# Substitutions in a nanobody directed at a Tetragenococcus MerR-type protein

The surface covered by the nanobody (VHH) was largely helical, with a hydrophobic patch bordered by charged residues and an acidic loop. It belonged to an HTH merR-type domain-containing protein from Tetragenococcus. All structures were modelled, and effects on binding were computed from them rather than measured.

Target sequence: MSYSIGELAKIVGMTVHGLRFYEKEGLVTPERQGKNRIYSEEDKKWIEFLIHMKETGMSIEDMKKYTELRQLEDPPVEELMQLYFYIEKRYKNS

Starting binder: QVQLVESGGGLVQPGRSLRLSCAASGYPFDFLPAAWYRQAPGKQRELVASIRLGRPPKYADSVKGRFTISRDNGKNTVYLQMNSLKPEDTAVYYCNVGRSGYWGQGTQVTVSS

The predicted pose of the binder on its target:
Amino acid sequence: MSYSIGELAKIVGMTVHGLRFYEKEGLVTPERQGKNRIYSEEDKKWIEFLIHMKETGMSIEDMKKYTELRQLEDPPVEELMQLYFYIEKRYKNS
Amino acid sequence: QVQLVESGGGLVQPGRSLRLSCAASGYPFDFLPAAWYRQAPGKQRELVASIRLGRPPKYADSVKGRFTISRDNGKNTVYLQMNSLKPEDTAVYYCNVGRSGYWGQGTQVTVSS
């Protein structure tokens, strides 16, 4: 399943501008078909996860760090898990 | 609470197959690596196979061509298909969240004639 930027924006509740911002900041890297962005089902799930992190209070800078760490050849799973649990705990307490 | 629960181990004859399962919960399973390790008596725990979203799986040389790691993100489960089993595959097999301290309790695989 693949999505255009307009289709994905509607599904995840973002603006097209917001999705372009996420790409600019390195949070998502869709494939291109010519000028058009093509988002995979994996991209959709990743963006939904990013939205959840932001809603629970994670800064854009921390989201960028999480994204960078996840993309490493050998991701630091302990650090990624600690970031996730820290945010989840704050969400439940607020 | 992170939980990793392995199943599917057992006693089998050489040349046979087993499929191990690891049911995962309590963390963002889809976006983190999953791995199988094994530990034979008197030996150190060793990586068998690992898998992560968007990358080809990796395998120890000793199992390449015989073992296949896969995942079903809809079921939060990672699998290890073990074909052409040999006595040297005898070990406790552990599920792991990548290279982390999050481990299952293990499932015994014994390959004996």

Numbering is sequential along each chain. Initially, CDR1 lay against the target's Trp46, Phe49, Leu80, Met81 and Tyr84, CDR2 met the loop around Glu73, and CDR3 reached Asp74, Val77 and Glu78. Each mutant was made from, and compared with, the incumbent, the best design up to that point.

## 1. G98N

The binder's Gly98, in CDR3, only grazed target Val77. G98N lowered predicted affinity, and the starting design was retained. The mutant could not be placed reliably, so any explanation is tentative, but the loop may need glycine's small size or flexibility.

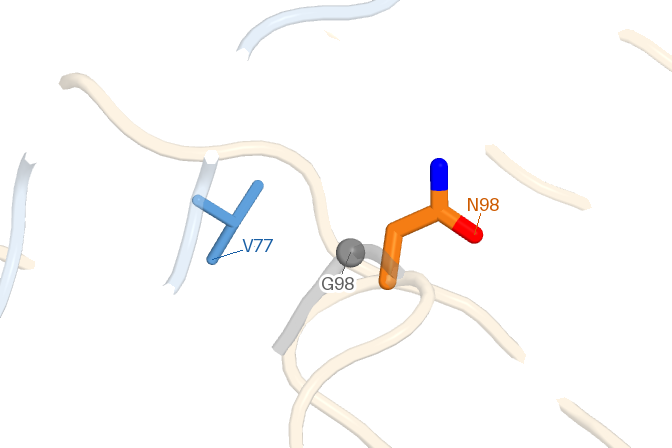
G98N beside target Val77, with the old residue in gray, the new side chain in orange and the target in blue. Throughout, dashed lines are the polar contacts of just the one model drawn; the text goes by what most predictions agree on, which may be fewer bonds.

## 2. G26Y

Gly26, in the binder's CDR1, made marginal contact with target Phe85. Computed affinity fell sharply with G26Y, and the change was dropped. No dependable pose emerged; a bulky ring may have crowded the site or distorted the loop.

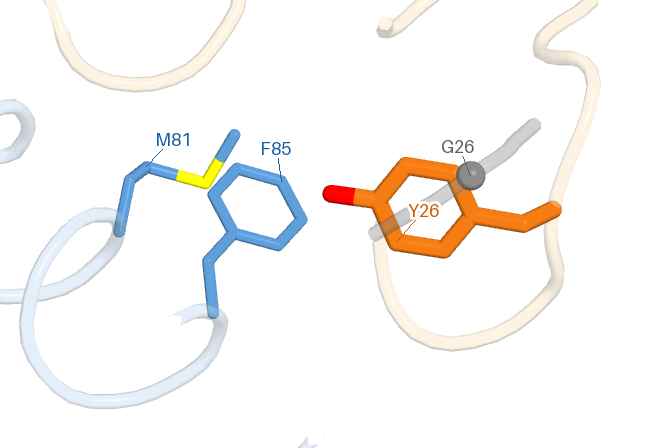
G26Y, overlaid on the earlier design's pose, with target Met81 and Phe85.

## 3. Y27D

The binder's Tyr27, in CDR1, rested against target Met81. In the models, the Y27D mutant looked like a far worse binder than the incumbent. Its placement was uncertain, but exchanging an aromatic ring for a carboxylate plausibly removed packing and put a charge against nonpolar surface.

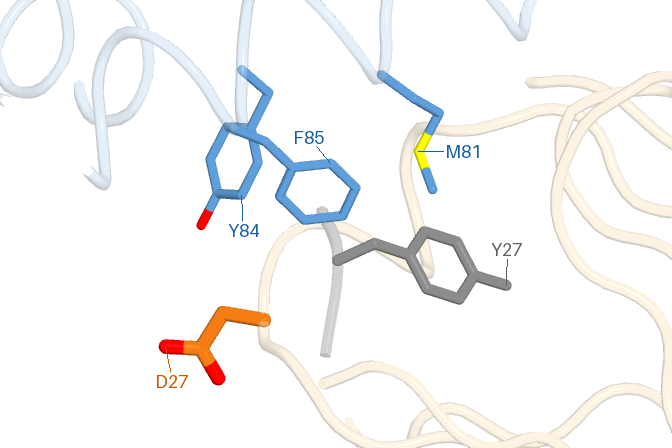
Y27D, overlaid on the earlier design's pose, with target Met81, Tyr84 and Phe85.

## 4. S100P

Ser100, in the binder's CDR3, lay against target Val77 and Glu78. With S100P, the predicted hold on the target loosened. No convincing complex was obtained. Proline restricts the backbone and lacks an amide hydrogen, either of which might have disturbed the loop.

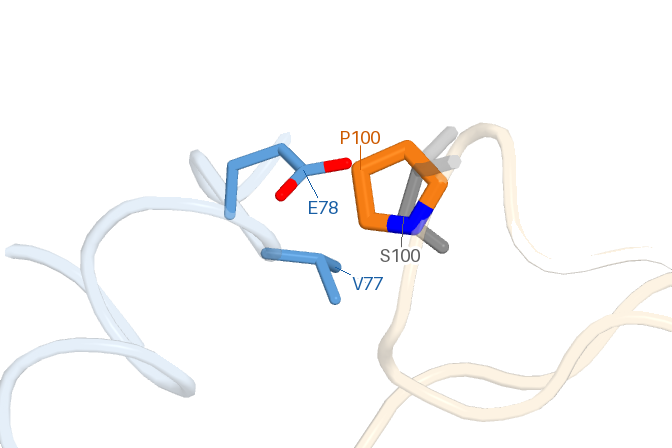
S100P, overlaid on the earlier design's pose, with target Val77 and Glu78.

## 5. Y27I

This mutant replaced the binder's Tyr27, which contacted target Met81, with isoleucine. Modelled recognition was poorer than in the incumbent, still the starting design. The pose was unresolved, but the loss was milder than with aspartate, suggesting that hydrophobicity helped without fully replacing the ring.

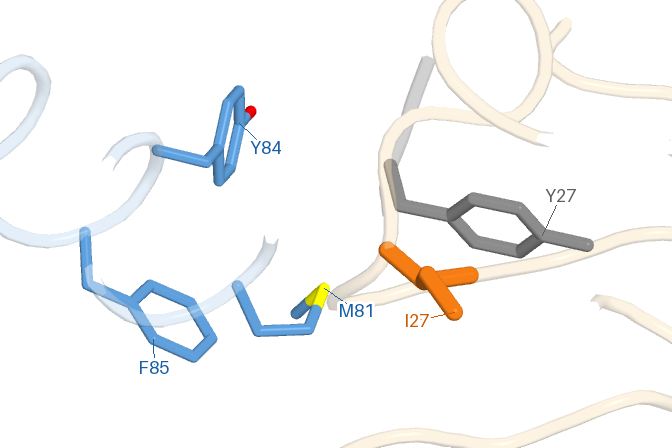
Y27I with target Met81, Tyr84 and Phe85.

## 6. A34M and G101S

The binder's Ala34, in CDR1, had no persistent target contact, while Gly101, in CDR3, hydrogen-bonded to target Glu78 through its backbone. Introducing A34M and G101S improved predicted binding, and this mutant became the incumbent.

Ser101 kept the backbone bond and added a side-chain hydrogen bond to Glu78, and the binder's Leu32 gained contact with target Val77. Met34 made no steady contact. The hydroxyl offered a plausible explanation, but neither change was tested alone.

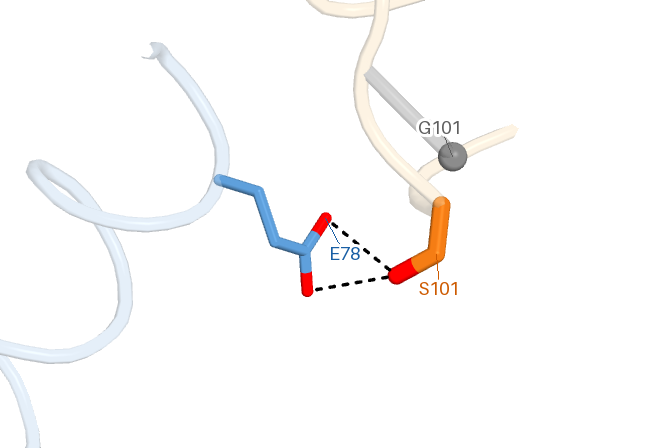
G101S with target Glu78.

## 7. P28F

Pro28, in the binder's CDR1, sat against target Phe49 and Tyr84. P28F reduced predicted affinity and was not kept. The models gave no trustworthy pose; phenylalanine may have been too large, or CDR1 may have depended on proline's rigidity.

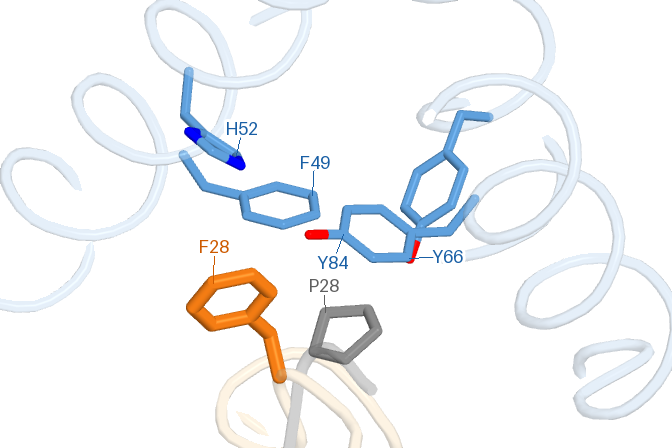
P28F with target Phe49, His52, Tyr66 and Tyr84.

## 8. L32F

The binder's Leu32, in CDR1, touched target Val77, Leu80 and Met81. Computed affinity rose substantially with L32F, which was carried forward.

Phe32 met the same residues, so its broader, flatter side chain probably filled the hydrophobic patch better. Elsewhere, the binder's Asp30 formed a salt bridge with target Lys45 while pressing against the like-charged Glu42. Binder Pro28 lost contact with Phe49, and binder Val97 with Val77.

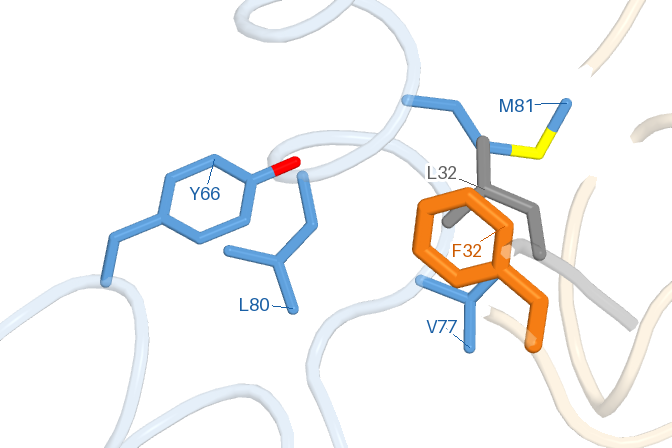
L32F with target Tyr66, Val77, Leu80 and Met81.

## 9. D30S

Asp30, in the binder's CDR1, paired with target Lys45 but also lay against Glu42. The D30S mutant was predicted to be a better binder than the incumbent and replaced it.

Ser30 only brushed target Glu42 and Arg70. CDR2 contacts also shifted, with the binder's Arg55 exchanging its salt bridge to target Glu73 for packing. Relief of repulsion from Glu42 apparently outweighed the lost ion pairs.

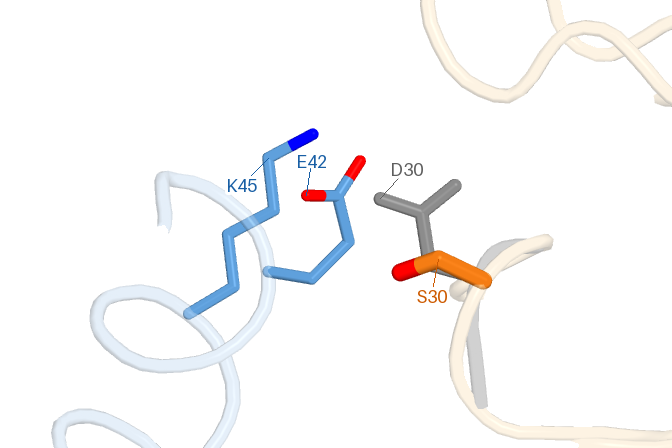
D30S with target Glu42 and Lys45.

## 10. P33L

The binder's Pro33, in CDR1, contacted target Val77. With P33L, the modelled grip weakened, so proline was retained. Leu33 lay against target Pro75 instead, and binder Arg55 regained its salt bridge to Glu73. That evidently did not compensate, perhaps because proline both fitted Val77 and braced the neighbouring Phe32.

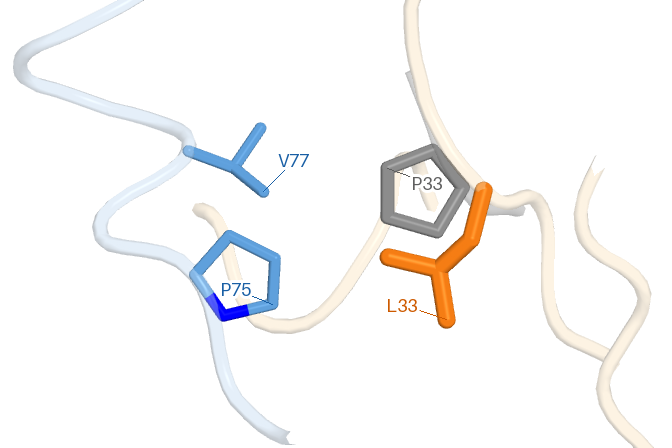
P33L with target Pro75 and Val77.

## 11. K58R

Lys58, in the binder's CDR2, had no stable target contact in the incumbent. Predicted recognition by the K58R mutant was about equal to the incumbent's, and the change was not adopted. Arg58 formed salt bridges with target Glu73 and Asp74, but such pairs, if exposed to solvent, may barely repay the cost of shedding water.

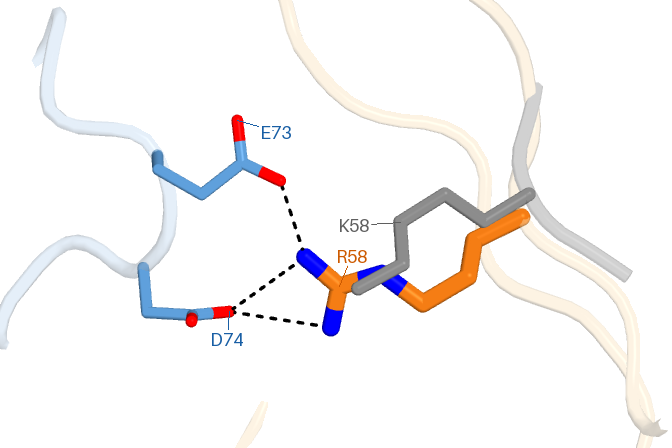
K58R with target Glu73 and Asp74.

## 12. V97R

The binder's Val97, in CDR3, packed against target Met81. Introducing V97R caused a large decline in computed binding, and valine stayed. Arg97 reached both Val77 and Met81, but the binder's Val2 and Tyr27 lost target Phe85, and its Ser100 lost Val77. A long, charged side chain on this nonpolar surface probably displaced its neighbours.

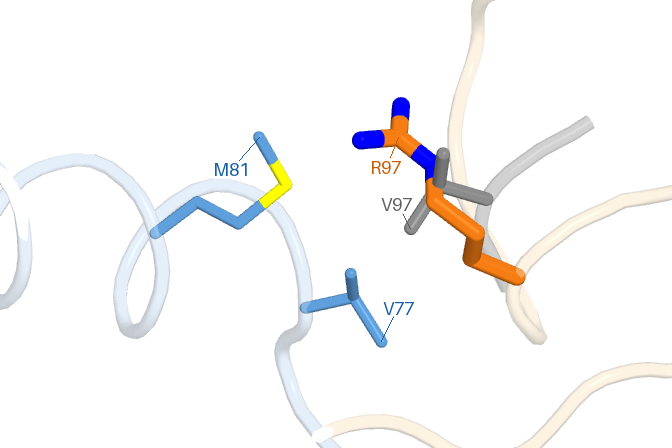
V97R with target Val77 and Met81.

## 13. V97F and R99K

Both changes lay in the binder's CDR3, where Val97 touched target Met81 and Arg99 packed and formed a salt bridge with Asp74. Together they lowered predicted affinity, and neither was kept.

Phe97 contacted Val77 and Met81, while Lys99 kept the salt bridge without the packing. Binder Arg55 and Lys58 gained salt bridges to target Glu73, but Tyr27 again lost Phe85 and Ser100 lost Val77. Crowding at position 97 was plausible, although the lysine may also have contributed.

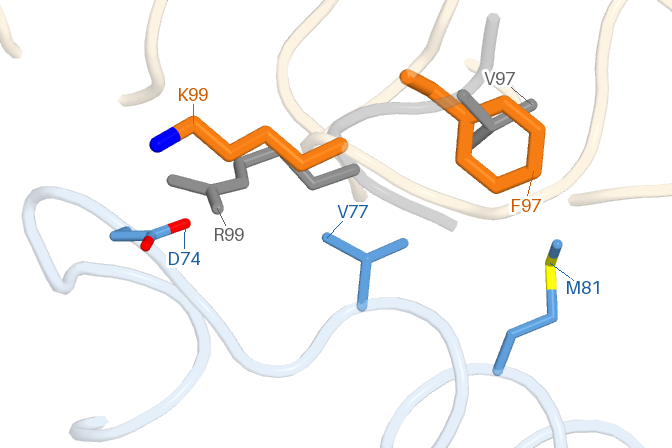
V97F and R99K with target Asp74, Val77 and Met81.

## 14. F32L

This change restored leucine in place of the binder's Phe32, which covered target Val77, Leu80 and Met81. Computed affinity dropped steeply, and phenylalanine was retained. Leu32 touched the same residues, but binder Phe31 lost target Tyr84 and binder Arg55 lost Gln71 and Glu73, while some other contacts formed. The ring may therefore have both filled the patch and positioned the surrounding loops.

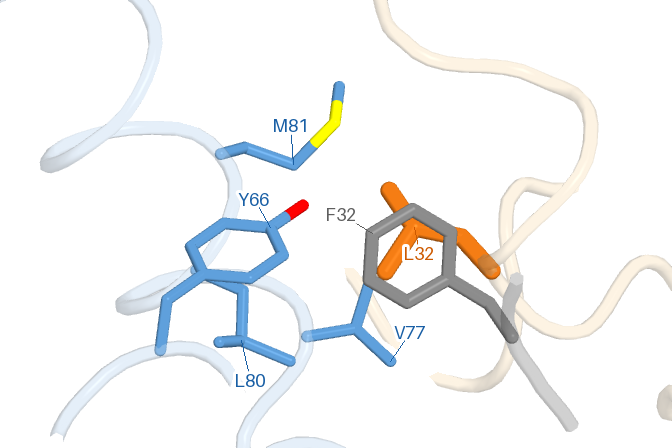
F32L with target Tyr66, Val77, Leu80 and Met81.

## 15. P33K and R55H

The binder's Pro33 rested on target Val77, and its Arg55, in CDR2, hydrogen-bonded to the Gln71 backbone and lay against Glu73. The P33K/R55H mutant looked like a weaker binder in the models and was set aside.

Lys33 bonded to the Glu73 backbone but left Val77, and His55 made no lasting contact. New bonds from binder Arg52 to the target's Gln71 and Leu72 backbone apparently did not make up the difference. Either change could have been responsible.

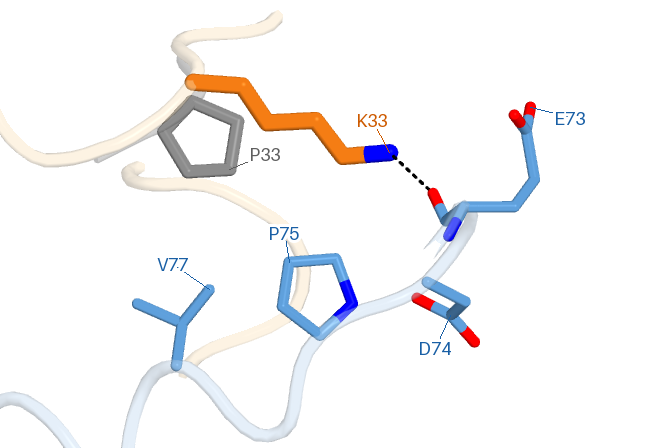
P33K with target Glu73, Asp74, Pro75 and Val77.

## 16. F32I

Here isoleucine replaced the binder's Phe32, which spanned target Val77, Leu80 and Met81. The predicted hold loosened greatly, and the incumbent stood. Ile32 retained only Met81, and binder Phe31 again lost target Tyr84. Together with the leucine result, this suggested that a smaller aliphatic side chain could not substitute for the ring.

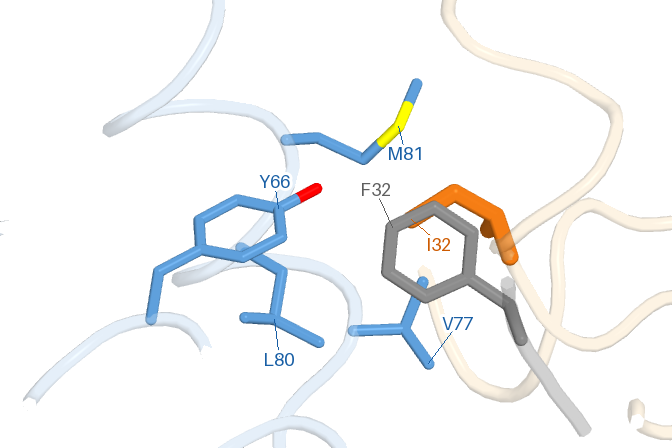
F32I with target Tyr66, Val77, Leu80 and Met81.

## 17. V97L

Leucine replaced the binder's Val97, which touched target Met81. Modelled recognition was poorer than in the incumbent, which was retained. Leu97 still touched Met81, so the contacts did not explain the loss. Every larger residue tried here accompanied a decline, consistent with a preference for compact, β-branched valine.

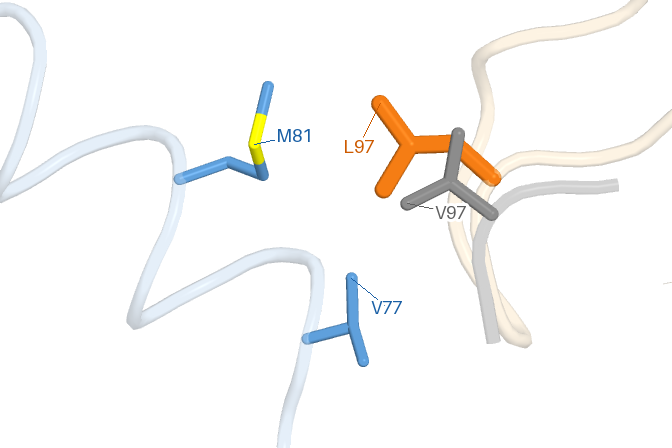
V97L with target Val77 and Met81.

## The resulting design and the target's preferences

The best design was mutant 9, carrying D30S, L32F, A34M and G101S. Its interface was modelled with confidence, and it was predicted to bind far better than the starting design.

Final binder: QVQLVESGGGLVQPGRSLRLSCAASGYPFSFFPMAWYRQAPGKQRELVASIRLGRPPKYADSVKGRFTISRDNGKNTVYLQMNSLKPEDTAVYYCNVGRSSYWGQGTQVTVSS

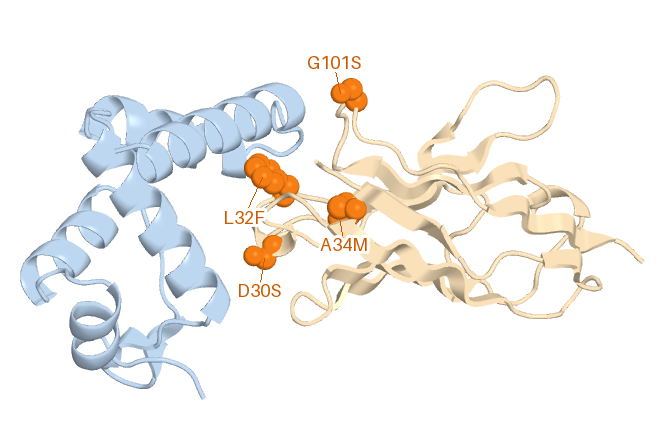
The final complex, with the target in pale blue, the binder in pale orange and side chains that differ from the start as orange spheres.

The predictions favored close hydrophobic packing, above all an aromatic ring at binder position 32 over target Val77, Leu80 and Met81. Around it, they favored Tyr27 against Met81 and Phe85, prolines at 28 and 33, and a compact valine at 97. Binder Phe31 covered target Lys45, Trp46, Phe49 and Tyr84, although it was never varied.

At the polar rim, the models preferred neutral serine to aspartate at binder position 30, near target Glu42. The best design also joined Ser101 to target Glu78, Arg99 to Asp74 and Arg55 to the Gln71 backbone, but none of these positions was tested alone. Extra salt bridges to the acidic loop brought no evident gain. The predictions argued against charge at binder positions 27 and 97, bulkier residues at 26, 28, 97 and 98, proline at 100, and leucine or isoleucine at 32.